# Mutating a nanobody against a viral endolysin

The target is a viral endolysin, possibly a single domain of it.

Target sequence: MTALKNTVMAAVAAAGLTGAFTLVDRFEWTGKETRTYVDPVGVATICRGHTGPLTKKGSATLAECDDATLKDLLTAQKVVRSCTTVPMTPGEMNAWTSFAFNVGPGRAGVKDGFCRLKNGRIPTHIAYIESHQPVKACGMLMSWTMPGTSVHSGLKKRREAEMALCLSDLR

Starting nanobody (VHH), numbered sequentially along the chain: QVQLVESGGGLVQSGDSLRLSCTASGRSSSFLLMGWYRQAPGKRRELVADILSSGSTNYADSVKGRFTISRDNTKDTVYLQMNSLKPEDTAVYYCNALGSRDLEFYWGKGTQVTVSS

Co-folded model of the target and the binder:
Amino acid sequence: MTALKNTVMAAVAAAGLTGAFTLVDRFEWTGKETRTYVDPVGVATICRGHTGPLTKKGSATLAECDDATLKDLLTAQKVVRSCTTVPMTPGEMNAWTSFAFNVGPGRAGVKDGFCRLKNGRIPTHIAYIESHQPVKACGMLMSWTMPGTSVHSGLKKRREAEMALCLSDLR
Amino acid sequence: QVQLVESGGGLVQSGDSLRLSCTASGRSSSFLLMGWYRQAPGKRRELVADILSSGSTNYADSVKGRFTISRDNTKDTVYLQMNSLKPEDTAVYYCNALGSRDLEFYWGKGTQVTVSS
């Protein structure tokens, strides 16, 4: 259990992102990496998958890693808000923010993501969110596990945790 | 159509144990999540515990260490072992499940648990 500075965690709570931060901390930082490394596709990376300016320092403090994570979560939250209009519960917002942090917004012709699929279509979870069927949207997280790949079991655990958070305020 | 049927409720003394069970009946049921909620008179329904198909569990703070949720996937049954019962645990306990194919929540009709001091 990592002790975090009150000011960063206070900002996480004020943004309503404690749930998302907890998930990202659990699933993105198993090795507690604080030095810049190059990921498998050649991108300079640090902390919880951060690829921004902090990577240029070569190493970071725990507080700097937490701040970078908060900034990346705020960016992911903006992605979620950019392609949805139906109000969300705190559980939904945190779960979808965590998901968007992991997979990005998506882009037609390029990659699947929260807002758009590679084939140009709207993801099924967006269709459910925007038609006021949030429980079904939450369940669709279980379709994002990359079956048949080496990362499948890890993604399955992550999507289950995201689904549980997503559903938590939909009783 | 899926139906959830609870059993095991009753009247007990403070400090006693009870075990609730809930069985899903109906065609081709499988569930991403099964769980227990409770509602005391004049209160909102609240989560007690849930369990994912993977076996991962979640508990309300008020029951941690006293209650244990488990499931038997071969029987489509979820259990709630309730130890060290307190009068504040008095409520109707509802079984809940999320269908894996239809992605719908199902609810049981509830079973009364009453804990006298």

All structures and binding effects described here are computed, not measured.

## 1. L52→F

When L52→F is modeled in the binder's CDR2, the complex with the target is greatly stabilized. Leucine rests only against target E160, whereas phenylalanine also reaches M163 and A164 on the same helix. Binder S56 gains a hydrogen bond to target E160 as well. The ring probably helps by covering nonpolar surface that leucine leaves exposed. This mutant becomes the parent, the design on which the next mutation is made and against which it is judged.

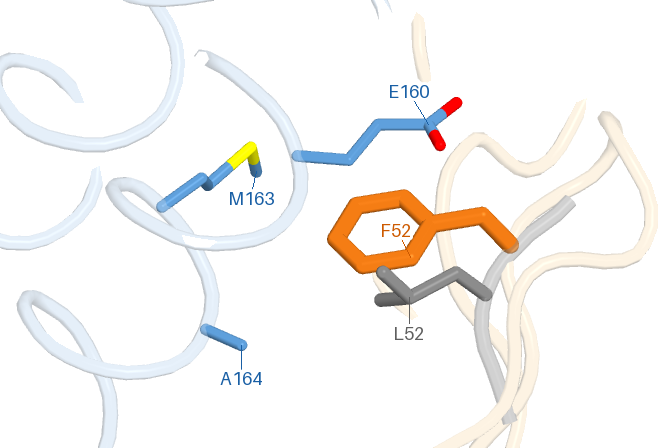
L52→F, with the old side chain in gray, the new one in orange and target E160, M163 and A164 in blue. These views use one predicted model apiece and draw its polar contacts as dashes; the discussion ignores those that don't recur across predictions.

## 2. F105→H

In the F105→H variant, the predicted interaction with the target is much weaker. The parent's CDR3 phenylalanine lies against target V135, L167 and R171, but with histidine the binder cannot be placed reliably. A smaller, more polar ring presumably suits the greasy valine and leucine poorly. F105 stays.

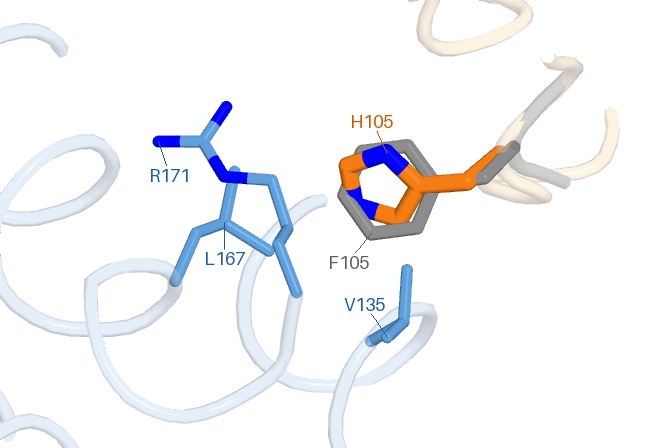
F105→H laid onto the parent's pose, with target V135, L167 and R171.

## 3. L103→Y

With L103→Y, the modeled association with the target seems to deteriorate. Tyrosine touches target K136 and G139, just as this CDR3 leucine does. The losses lie elsewhere: binder E104 gives up its salt bridge to target K136, and binder L32 leaves target M142. Accommodating the larger ring may disturb the surrounding fit, and the parent keeps leucine.

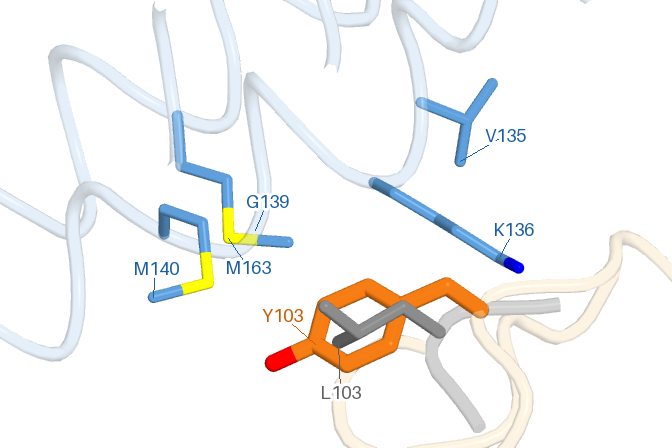
L103→Y beside target V135, K136, G139, M140 and M163.

## 4. D102→W

When D102→W is modeled in CDR3, the complex is strongly destabilized. The aspartate only grazes target K136, and the mutant has no dependable pose, so contacts do not explain the size of the loss. A bulky indole in place of a small, charged group might alter the loop's shape. D102 is retained.

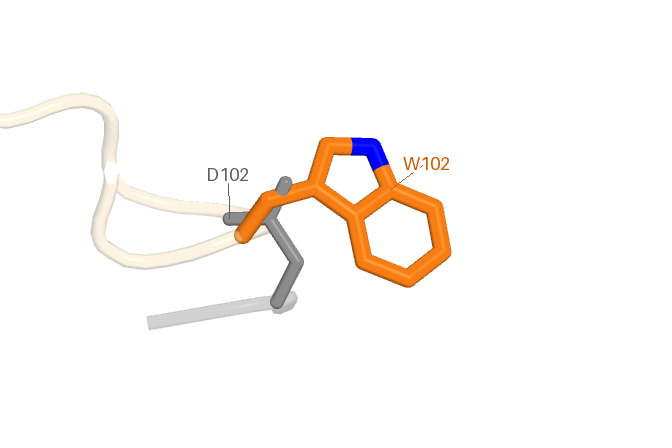
D102→W, with no target residue near enough to draw.

## 5. F52→N

In the F52→N variant, the computed interaction is sharply weakened. Phenylalanine spans target E160, M163 and A164, while asparagine leaves the binding geometry uncertain. A short, polar amide is unlikely to replace that broad packing, consistent with this CDR2 position needing nonpolar surface. The parent keeps F52.

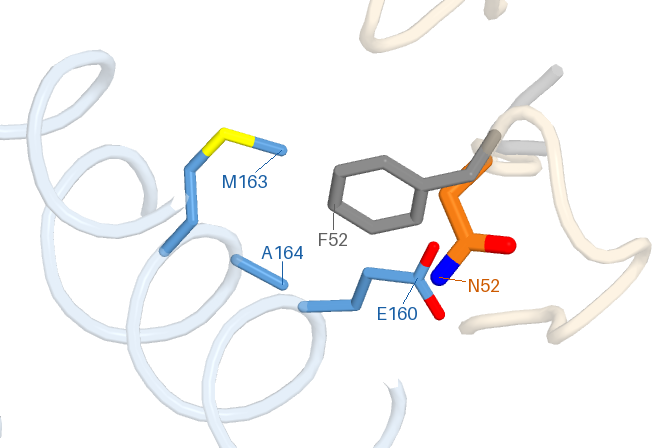
F52→N with target E160, M163 and A164.

## 6. S53→D

With S53→D, the predicted association seems to improve. This CDR2 serine has no persistent target contact. The aspartate sits near target E160, where like charges should repel, and binder F52 loses its contact with target A164. These changes do not explain the gain. The mutation is carried forward, making the parent L52→F/S53→D.

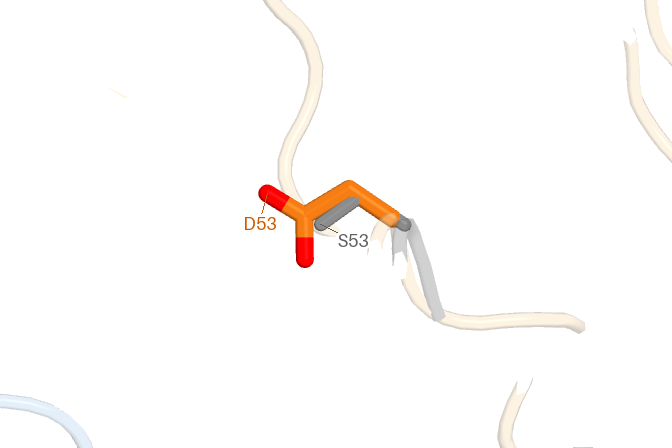
S53→D, with no target residue within drawing range.

## 7. D50→M

When D50→M is modeled in CDR2, the complex is stabilized. Aspartate makes no lasting contact, but methionine settles against target A164 and L167. A flexible, nonpolar chain plausibly suits this patch better than a carboxylate, which is costly to remove from water.

Other binder residues join in: Y37 hydrogen-bonds to the backbone of target L167, L47 meets target S168, and N58 meets target A164. The parent is now D50→M/L52→F/S53→D.

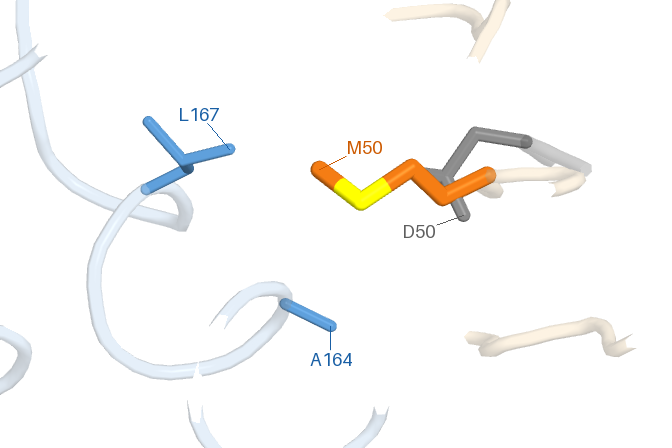
D50→M next to target A164 and L167.

## 8. S54→F

In the S54→F variant, the predicted interaction is greatly weakened. This CDR2 serine hydrogen-bonds to target E160, and no trustworthy arrangement emerges for the mutant. Phenylalanine has no hydroxyl to offer the carboxylate and may also be too large for the space. S54 stays.

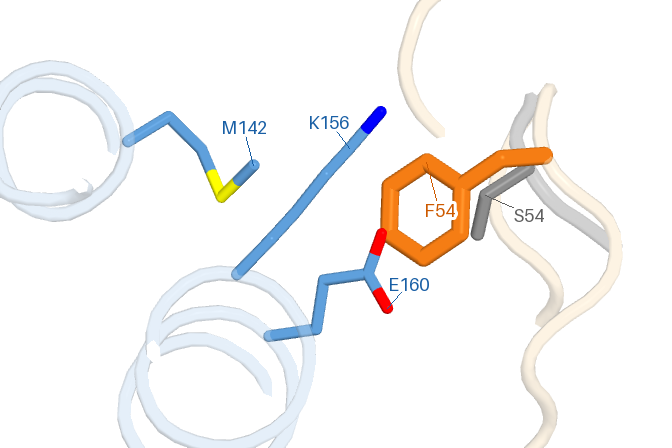
S54→F superimposed on the parent's pose, with target M142, K156 and E160.

## 9. S56→L

With S56→L in CDR2, the computed association seems to deteriorate. Serine's hydrogen bond to target E160 gives way to simple packing, and the binder shifts. Binder R44 now touches target R171, F105 touches target G139, and D53 forms a salt bridge with target K156.

In exchange, binder L32 leaves target M163, L47 leaves target S168, and Y37 loses its bond to the backbone of target L167. The new contacts apparently fail to repay these losses, and the parent is unchanged.

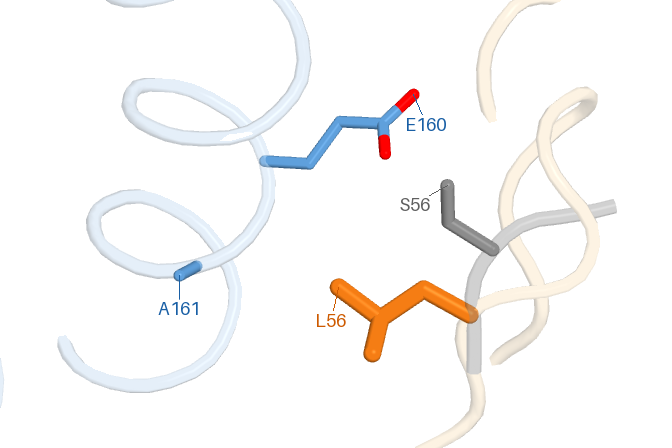
S56→L beside target E160 and A161.

## 10. S28→N

When S28→N is modeled in CDR1, the stability of the complex is essentially unaffected. Neither residue holds a contact with the target, which probably explains why the polar swap is tolerated. Binder E104 loses its packing against target K136 at no evident cost. The mutation is not carried forward.

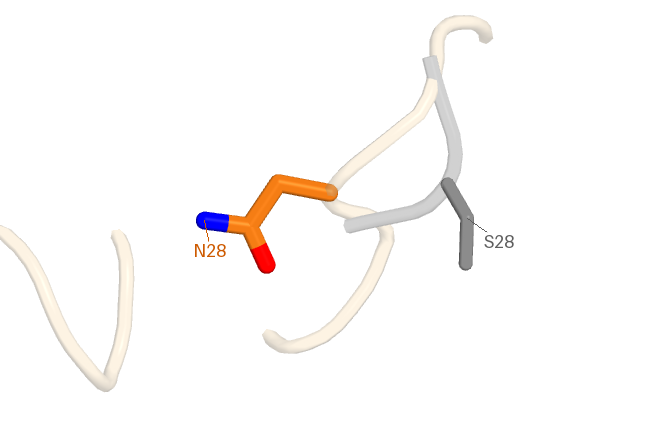
S28→N, with no target residue close enough to show.

## 11. S56→I

In the S56→I variant, the modeled interaction is severely weakened. Isoleucine merely brushes target R26 and E160, where serine hydrogen-bonds to the glutamate. The binder shifts again, bringing R44 against target R171 and D53 into a salt bridge with target K156. Binder Y37 loses its bond to the target L167 backbone, and E104 its packing on target K136.

Both nonpolar replacements at position 56 point to the value of the hydroxyl. Isoleucine may fare worse than leucine because branching near the backbone makes it harder to fit. S56 is kept.

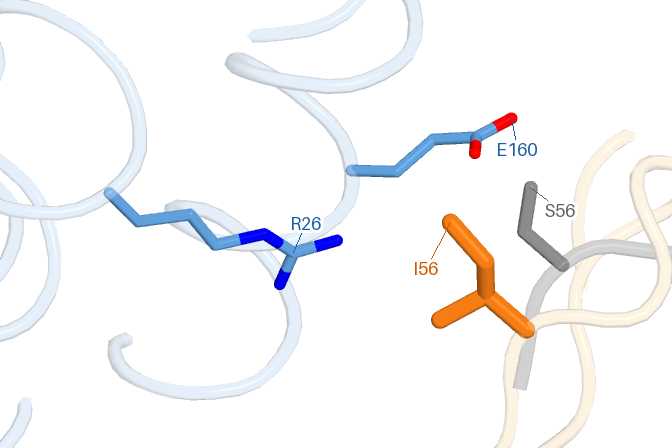
S56→I with target R26 and E160.

## 12. F52→W

With F52→W, the predicted association seems to deteriorate sharply. The parent's phenylalanine lies on target E160 and M163, whereas the tryptophan mutant cannot be positioned with confidence. The indole may be too large or the wrong shape, so aromatic character alone appears insufficient. F52 remains.

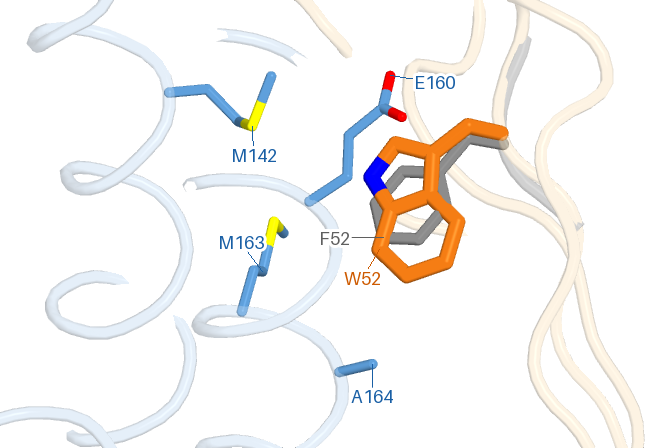
F52→W among target M142, E160, M163 and A164.

## 13. L32→I

When L32→I is modeled in CDR1, the complex is about as stable as before. Leucine touches target M142 and M163, while isoleucine keeps only M163. This suggests that the M142 contact is dispensable here. With nothing gained, the parent retains leucine.

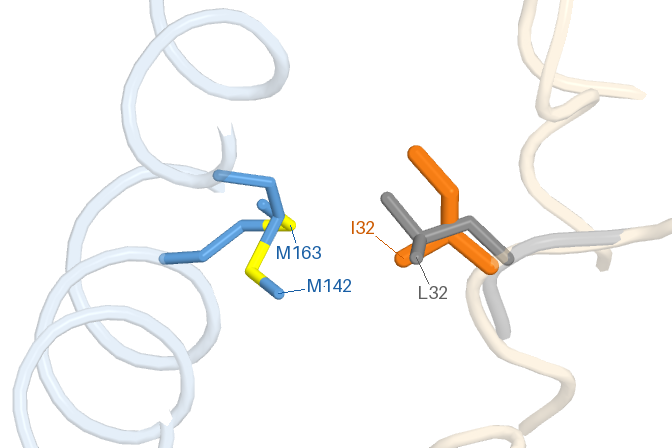
L32→I beside target M142 and M163.

## 14. L98→S

In the L98→S variant, the computed interaction is far weaker. This CDR3 leucine only skims target V135, M163 and L167, and serine has no consistent contact. Such light contacts hardly explain so large a loss. Leucine may fill space beside the nonpolar patch or support the shape of CDR3. L98 stays.

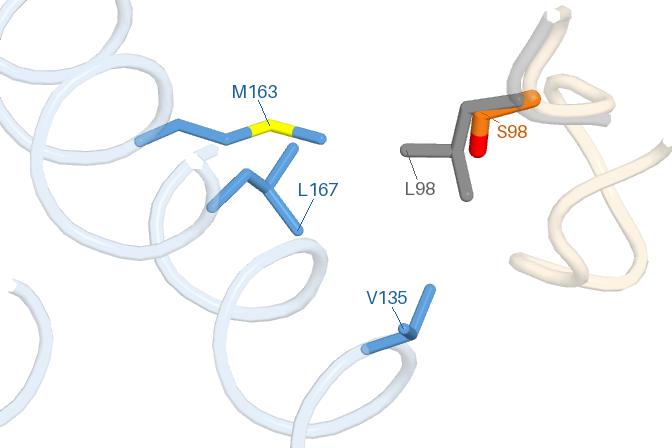
L98→S with target V135, M163 and L167.

## 15. L32→M

With L32→M, the modeled association seems to hold. Methionine meets target M142 and M163 as leucine does, although binder E104 loses its packing against target K136. Together with the isoleucine mutant, this suggests that position 32 accepts various medium-sized nonpolar side chains. The parent is kept.

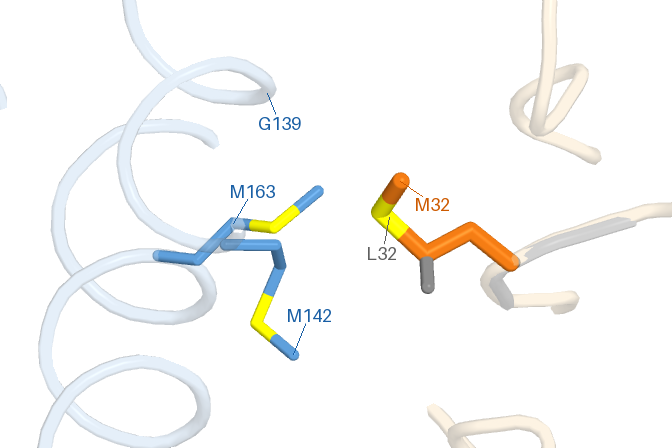
L32→M near target G139, M142 and M163.

## The final design and what this target wants

The best design overall is D50→M/L52→F/S53→D, with all its mutations in CDR2. It is predicted to bind far better than the starting nanobody, and its interface is modeled with confidence.

Final sequence: QVQLVESGGGLVQSGDSLRLSCTASGRSSSFLLMGWYRQAPGKRRELVAMIFDSGSTNYADSVKGRFTISRDNTKDTVYLQMNSLKPEDTAVYYCNALGSRDLEFYWGKGTQVTVSS

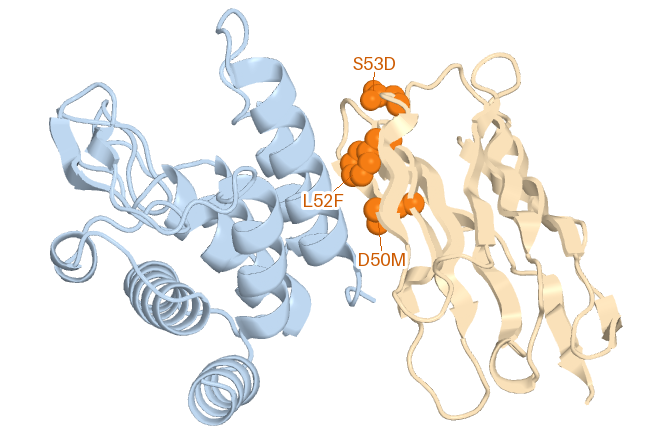
The final complex, with the target in pale blue, the binder in pale orange and the side chains of D50→M/L52→F/S53→D as orange spheres.

The predictions favor well-fitted nonpolar side chains over the helical surface formed by target V135, M163, A164 and L167. On the binder, that means methionine at 50, phenylalanine at 52 and 105, and leucine at 98 despite its light contact. Position 32 accepts leucine, isoleucine or methionine.

Around that patch, they favor small hydrogen-bond donors, binder S54 and S56, facing target E160. Aspartate is preferred to serine at binder position 53, for reasons the contacts leave open. In CDR3, L103 covers target K136, G139 and M140, while acidic E104 pairs with the lysine. The binder's framework adds Y37, L47 and W107 against target L167, S168 and R171 respectively, though no mutant tests these positions.

The predictions argue against polar replacements such as asparagine at binder position 52, serine at 98 and histidine at 105, and against trading the serines at 54 and 56 for larger nonpolar groups. They also disfavor tryptophan at 52 or 102 and tyrosine at 103, which suggests that added bulk helps only where its shape fits and the neighboring polar contacts survive.